# Mutating a minibinder against the copper chaperone CopZ

The target is the bacterial copper chaperone CopZ.

Target sequence: MKKILYVEGMVCNNCVSHVTEALLEIDGVAGADVVLEPKTATVTLEKEIADEVLKAAVVEAGYDVTVVQNA

Starting binder: SKELEKVYEKVIKEIEEAEEAEGLLEELKDLTLEILNAVEEGIGEVYVIVPKEEKKRYRWFRRLMWRTMLKEGVQPVDVILIEEN

Co-folded model of the target and the binder:
């Protein structure tokens, strides 16, 4: 199961690395492809995870999530 | 390929030095090879059955693999952890 997070505030590769690490730390996130264009994080989930948990991890890393959608 | 060999060398060095890998060194070496073989075969997912008490250490290893593969220009593979009850 995959979800796409649209992430604001990512402007450099360090930002990408921080968001990637934050998402992969979540129990149940098996993969996290984070890209600067179009500023998305595509996560592979190995169990059901609430959108708010995914958003919170990105916010805690210092960025904002505008949309979460199913892929 | 040379990129996969570099990933292997870097991951092995990291797990040999990491407290998180203590007592799991051989298991994580084997898993590293399994993941890299999946890359070579074009397989997008690797499934690993892990004891519940070890899941946190395997999550640490999953992050290490992901970061190392990206640094060497290798598209990472999803590693799905299945808890053994």
């Amino acid at each position: 199961m995959k979800k796409i997070l649209y992430v604001e505030g990512m402007v450099c590769n360090n930002c990408v690395s921080h968001v990637t690490e934050a998402l992969l730390e979540i129990d149940g996130v098996a993969g996290a492809d984070v890209v600067l264009e179009p500023k998305t994080a595509t996560v592979t989930l190995e169990k059901e995870i609430a959108d708010e948990v995914l958003k919170a991890a990105v916010v805690e890393a210092g960025y904002d999530v505008t949309v979460v959608q199913n892929a | 390929s040379k990129e996969l060999e570099k990933v292997y060398e870097k991951v092995i060095k990291e797990i040999e030095e990491a407290e998180e890998a203590e007592g799991l060194l051989e298991e994580l070496k084997d898993l590293t090879l399994e993941i890299l073989n999946a890359v070579e075969e074009g397989i997008g997912e690797v499934y690993v059955i892990v004891p519940k008490e070890e899941k946190k250490r395997y999550r640490w290893f999953r992050r290490l693999m992901w970061r190392t593969m990206l640094k060497e220009g290798v598209q990472p593979v999803d590693v799905i952890l299945i808890e053994e009850n």

Nothing here has been tested at the bench: structures and binding effects alike are computed predictions.

## Variant 1

Two mutations go into the binder's third helix: arginine 59 to histidine and tryptophan 66 to isoleucine. Arg59 forms a salt bridge with target Asp27, while Trp66 lies against target Leu24, Gly31, Ala32 and Asp33 and hydrogen-bonds to the Ala32 backbone.

Predicted binding is reduced, so the starting design remains the parent, the best so far. No reliable placement emerges. Histidine is short and mostly neutral, and isoleucine lacks the ring's breadth and hydrogen-bond donor, so either could contribute.

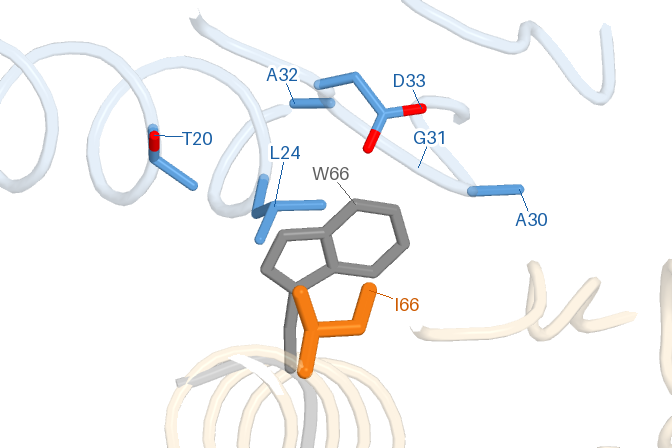
Tryptophan 66 to isoleucine, overlaid on the parent's pose near target Leu24, Ala32 and Asp33, with the old side chain gray, the new orange and the target blue. Here and below, any dashes link polar atoms that lie close in one sampled model; the discussion ignores those that don't recur across predictions.

## Variant 2

Next come arginine 62 to lysine and arginine 63 to lysine, on the same helix. Arg62 pairs with target Glu46, rests on Ala30 and hydrogen-bonds to the Val29 backbone. Arg63 lies against the target's helical Leu24 and Glu25.

The variant is far inferior by the score, and its pose is uncertain. Both charges survive, which suggests that arginine's flat, hydrogen-bonding tip matters at one or both positions.

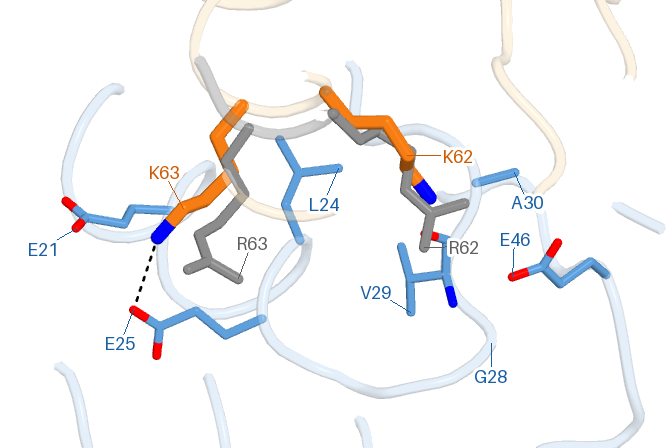
Arginines 62 and 63 to lysine, near target Leu24, Glu25, Val29 and Glu46.

## Variant 3

This variant combines lysine 55 to arginine, in helix 3, with glutamine 75 to asparagine, in a loop. Lys55 forms salt bridges with target Asp27 and Glu46, close to the like-charged Lys47. Gln75 hydrogen-bonds to target Asp33.

Predicted binding improves, and this becomes the parent. Arg55 keeps the same partners, Asn75 has no stable contact, and binder Arg59 gains a hydrogen bond to the target's Glu25 backbone. Arginine may span the acidic loops better, though neither mutation is tested alone.

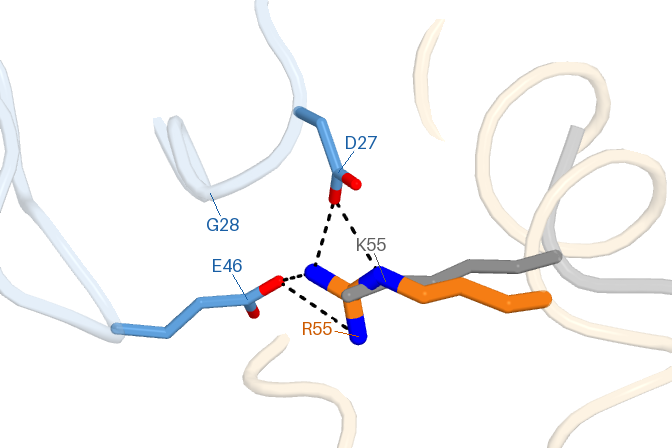
Lysine 55 to arginine, beside target Asp27, Gly28 and Glu46.

## Variant 4

The mutations are arginine 62 to phenylalanine and, in the binder's second strand, valine 79 to arginine. Arg62 engages target Val29, Ala30 and Glu46, whereas Val79 only grazes Ala30 and Glu46.

Modelled binding is greatly reduced, with no dependable pose. Phenylalanine can supply neither Arg62's salt bridge nor its hydrogen bond, and a long side chain at 79 may crowd the interface.

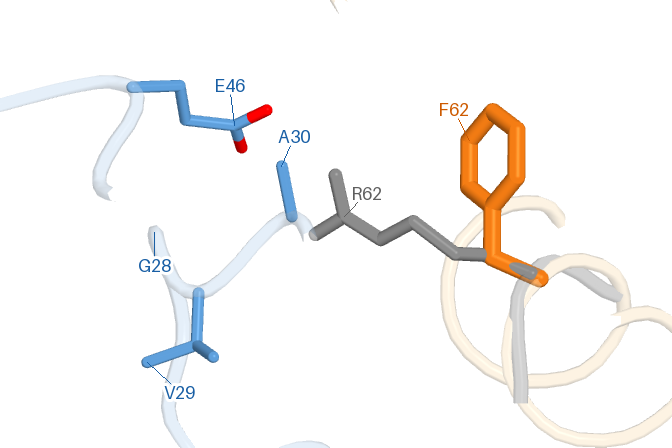
Arginine 62 to phenylalanine, overlaid on the parent's pose near target Val29, Ala30 and Glu46.

## Variant 5

Here arginine 63 to lysine is paired with aspartate 78 to phenylalanine. Arg63 covers target Leu24 and Glu25. Asp78, in strand 2, touches and hydrogen-bonds to Thr44 on a target strand.

By the score this is much inferior, and the binder cannot be placed with confidence. Lys63 is shared with variant 2, making it a suspect, but the aromatic ring could also be too bulky beside target Thr44.

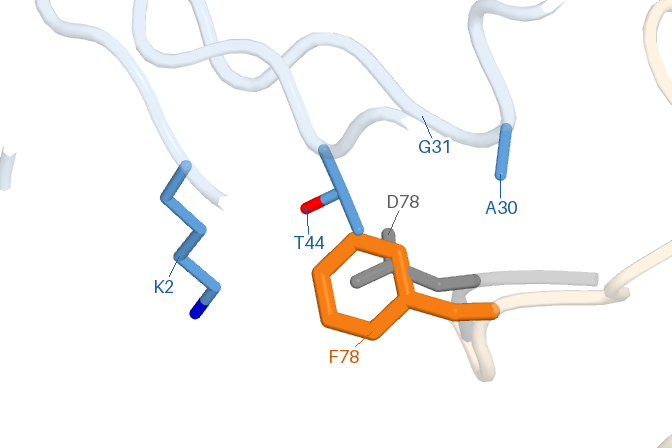
Aspartate 78 to phenylalanine, near target Ala30, Gly31 and Thr44.

## Variant 6

Now we have arginine 67 to lysine, in helix 3, and isoleucine 80 to lysine, in strand 2. Arg67 forms a salt bridge with target Glu21, and Ile80 brushes target Ala30, Thr44 and Glu46.

Predicted binding is sharply reduced, and the docking is unresolved. Lys67 could in principle still pair with the glutamate, so losing a hydrophobic, strand-favoring residue at 80 may be the larger cost.

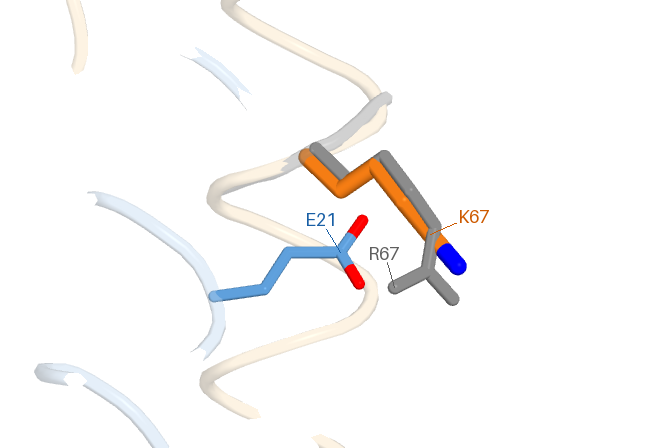
Arginine 67 to lysine, overlaid on the parent's pose beside target Glu21.

## Variant 7

This one takes glutamate 45 to phenylalanine, in the binder's first strand, and arginine 59 to alanine. Glu45 hardly reaches target Thr44, while Arg59 pairs with target Asp27 and bonds to the Glu25 backbone.

The result is far inferior by the score, without a trustworthy pose. Alanine can make neither of Arg59's polar interactions, a plausible cause, although Phe45 cannot be cleared.

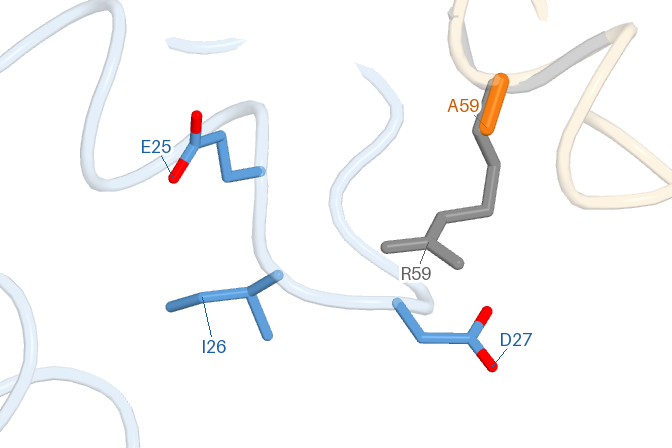
Arginine 59 to alanine, overlaid on the parent's pose near target Glu25, Ile26 and Asp27.

## Variant 8

The pair here is glutamate 45 to isoleucine and arginine 63 to glutamate. Glu45 is at the fringe near target Thr44, and Arg63 rests on target Leu24 and Glu25.

Computed binding is heavily reduced, and no clear arrangement is found. Glu63 would face a target helix already carrying Glu21 and Glu25, so repulsion is a likely contributor.

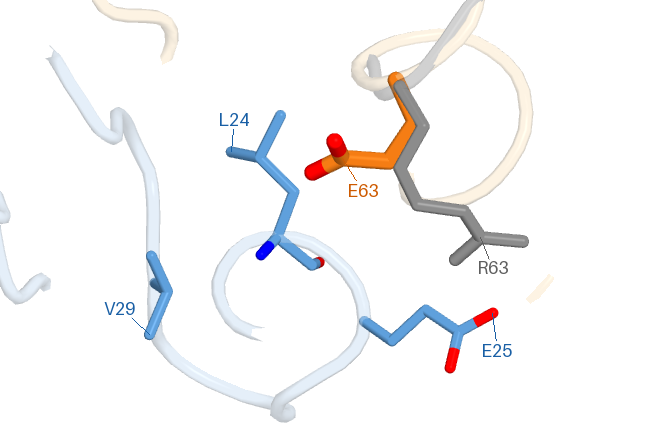
Arginine 63 to glutamate, overlaid on the parent's pose near target Leu24, Glu25 and Val29.

## Variant 9

Helix 3 receives arginine 59 to lysine and arginine 67 to aspartate. Arg59 holds target Asp27 and the Glu25 backbone, and Arg67 pairs with target Glu21.

This variant is inferior by the score. Lys59 keeps the salt bridge but loses the packing and backbone bond, and Asp67 makes no lasting contact. Binder Arg62 also loses its bond to target Val29, and Arg63 its contact with target Glu25. The mutations appear to loosen the helix beyond their own sites.

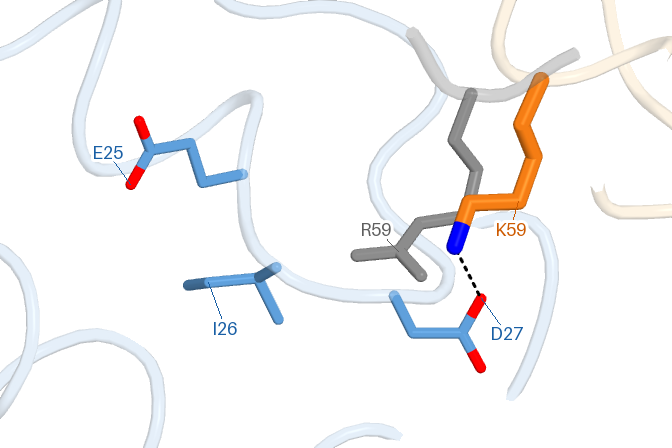
Arginine 59 to lysine, beside target Glu25, Ile26 and Asp27.

## Variant 10

Both mutations lie in strand 2: aspartate 78 to isoleucine and leucine 81 to isoleucine. Asp78 hydrogen-bonds to target Thr44, and Leu81 makes a backbone hydrogen bond with target Glu46.

Predicted binding is greatly improved, giving a new parent. Ile78 gives up the hydrogen bond but sits against target Ala30 as well as Thr44, while Ile81 keeps the backbone bond. Isoleucine favors strands and suits those methyl-bearing target side chains, so position 78 is the likelier source of the gain, though it is not isolated.

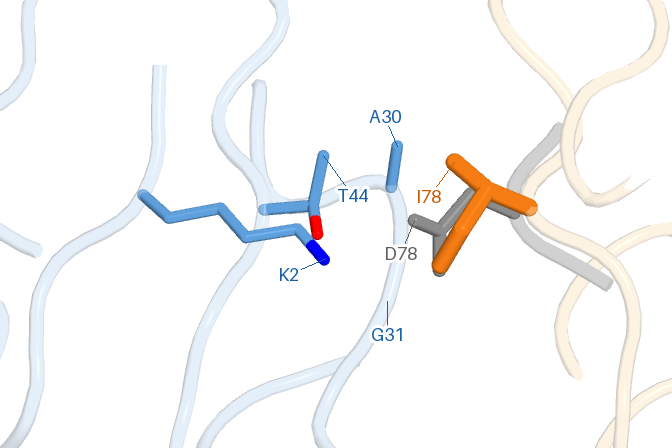
Aspartate 78 to isoleucine, near target Ala30, Gly31 and Thr44.

## Variant 11

Next are arginine 55 to glutamate and tryptophan 66 to phenylalanine. Arg55 bridges target Asp27 and Glu46. Trp66 covers target Leu24, Gly31 and Ala32, bonding to the Ala32 backbone.

The score puts this far below the parent, and the pose is unreliable. Glu55 would probably repel both former partners. Phenylalanine also lacks tryptophan's hydrogen-bond donor, but that cost cannot be separated out.

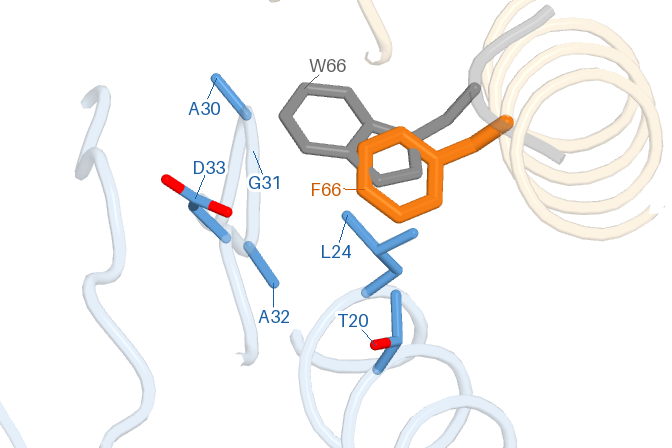
Tryptophan 66 to phenylalanine, near target Leu24, Gly31 and Ala32.

## Variant 12

This variant takes arginine 67 to methionine and isoleucine 81 to leucine, the starting residue. Arg67 pairs with target Glu21, and Ile81 has the backbone bond to target Glu46.

It is superior by the score and becomes the parent. Met67 lies along Ser17, Thr20 and Glu21 of the target helix, and Leu81 retains the backbone bond. Broader packing by a flexible nonpolar chain seems to outweigh the lost salt bridge, though the reversion may contribute.

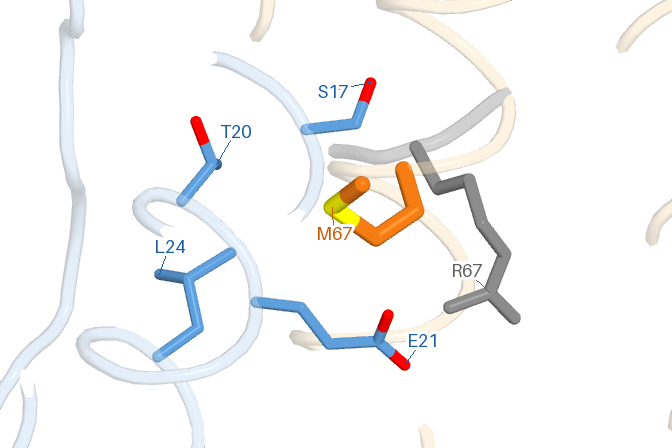
Arginine 67 to methionine, near target Ser17, Thr20, Glu21 and Leu24.

## Variant 13

Here tryptophan 66 to isoleucine comes with valine 79 to alanine. Trp66 spans target Leu24, Gly31 and Ala32, while Val79 skims target Ala30 and Glu46.

Predicted binding is essentially unchanged, and the parent stays. Ile66 touches only target Leu24, and Ala79 meets target Ala30 and Thr44. Binder Arg63 trades target Leu24 for a salt bridge with Glu21, and binder Leu70 settles on target Thr20. Binder Ile78 and Ile80 lose target Thr44 and Glu46, respectively. This repacking may offset the missing ring, so Ile66 need not explain the loss in variant 1.

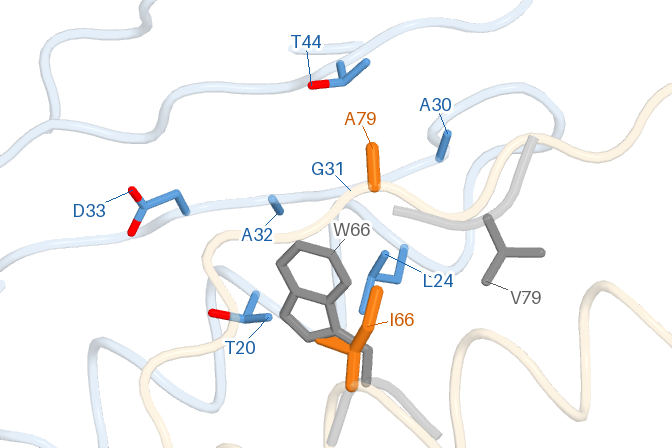
Tryptophan 66 to isoleucine and valine 79 to alanine, near target Leu24, Ala30, Ala32 and Thr44.

## Variant 14

The mutations are arginine 63 to aspartate and valine 79 to phenylalanine. Arg63 lies on target Leu24 and Glu25, and Val79 sits just off target Ala30 and Glu46.

A large reduction in predicted binding follows, with no settled pose. As in variant 8, an acid would face the acidic target helix. Phe79 may also be too big, consistent with alanine being tolerated and arginine faring poorly.

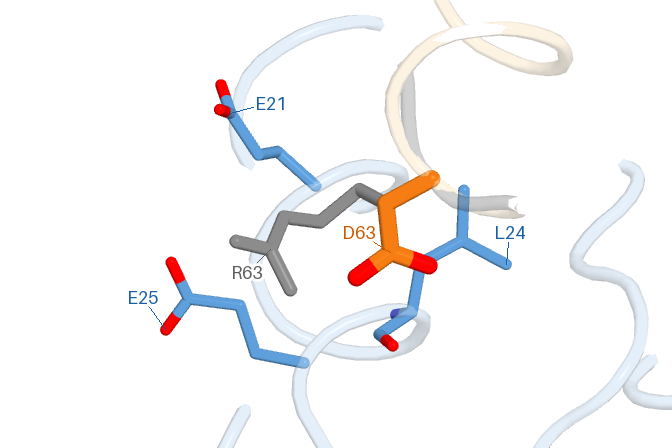
Arginine 63 to aspartate, overlaid on the parent's pose near target Glu21, Leu24 and Glu25.

## Variant 15

Strand 2 gets isoleucine 78 to leucine and isoleucine 80 to aspartate. Ile78 contacts target Ala30 and Thr44, and Ile80 leans on target Glu46.

By the score, the variant is far inferior. Leu78 keeps the same partners, but Asp80 puts a negative charge beside target Glu46. That repulsion, with the lost packing, probably outweighs binder Arg55 no longer sitting near target Lys47.

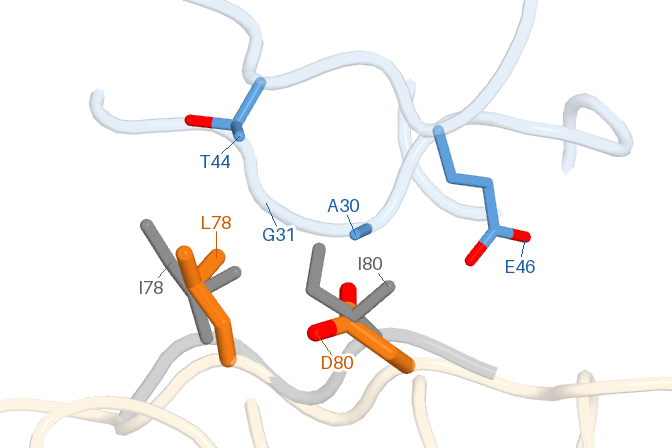
Isoleucine 78 to leucine and isoleucine 80 to aspartate, near target Ala30, Thr44 and Glu46.

## Variant 16

Two helix 3 residues change: arginine 55 to leucine and leucine 70 to threonine. Arg55 pairs with target Asp27 and Glu46, while Leu70 only just reaches target Thr20.

Modelled binding is strongly reduced. Neither new residue holds a contact, and binder Arg59 loses its bond to the target's Glu25 backbone. Together with variant 11, this suggests that position 55 needs its positive charge.

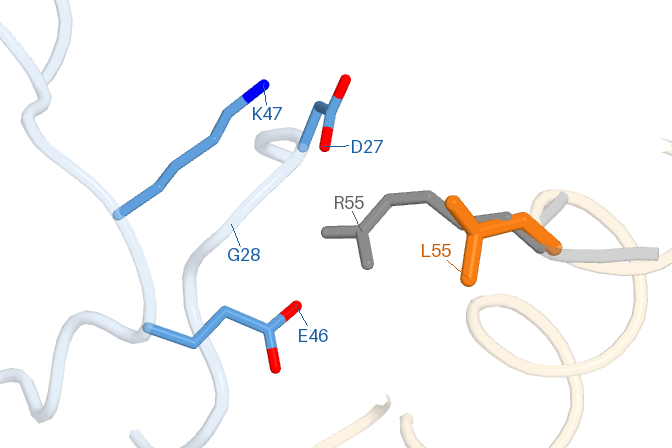
Arginine 55 to leucine, near target Asp27, Glu46 and Lys47.

## Variant 17

This variant pairs arginine 57 to lysine with tryptophan 66 to arginine, both in helix 3. Arg57 has no consistent target contact, while Trp66 covers target Leu24, Gly31 and Ala32.

It is much inferior by the score, and its placement is in doubt. Putting a charge on that nonpolar patch is the likelier problem, although Lys57 could affect the binder itself.

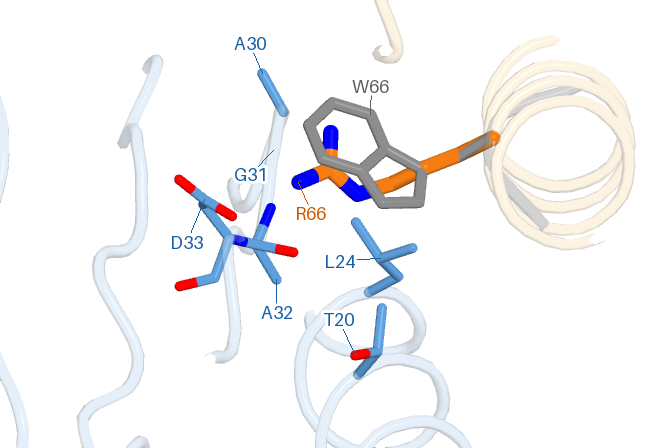
Tryptophan 66 to arginine, overlaid on the parent's pose near target Leu24, Gly31 and Ala32.

## The best design

Variant 12 is the overall best, with a confidently modelled interface and predicted binding far above the start. It carries lysine 55 to arginine, arginine 67 to methionine, glutamine 75 to asparagine and aspartate 78 to isoleucine.

Final binder: SKELEKVYEKVIKEIEEAEEAEGLLEELKDLTLEILNAVEEGIGEVYVIVPKEERKRYRWFRRLMWMTMLKEGVNPVIVILIEEN

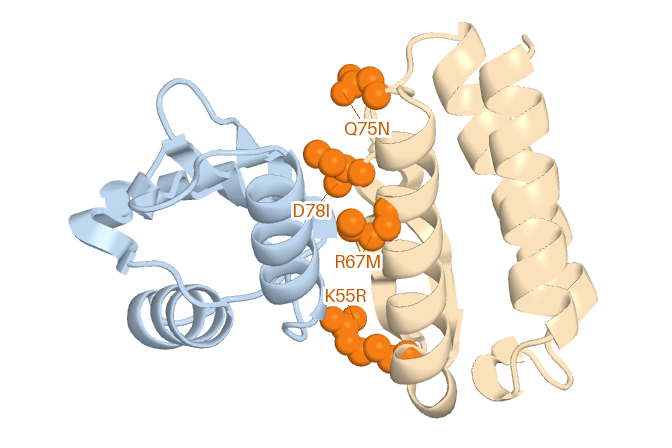
The final complex, target pale blue and binder pale orange, with side chains that differ from the start as orange spheres.

## What CopZ wants from a binder

Since every mutation came with a partner, these preferences are inferences. The predictions favor a helix presenting arginines at binder positions 55, 59 and 62 to the target's Asp27, Glu46 and nearby backbone, with another at 63 over target Leu24 and Glu25. Variants with lysine at 59, 62 or 63 fare worse, so charge alone seems insufficient.

Further along, they favor nonpolar packing: methionine at 67 against the target helix, and tryptophan at 66 over target Leu24, Gly31 and Ala32, where isoleucine is tolerated alongside Ala79. On the binder's strand, they favor isoleucine at 78 against target Ala30 and Thr44, a small residue at 79, isoleucine at 80, and a backbone hydrogen bond from 81 to target Glu46.

They disfavor acids at binder positions 55, 63, 67 and 80, positive charge at 66 or 80, and large side chains at 79.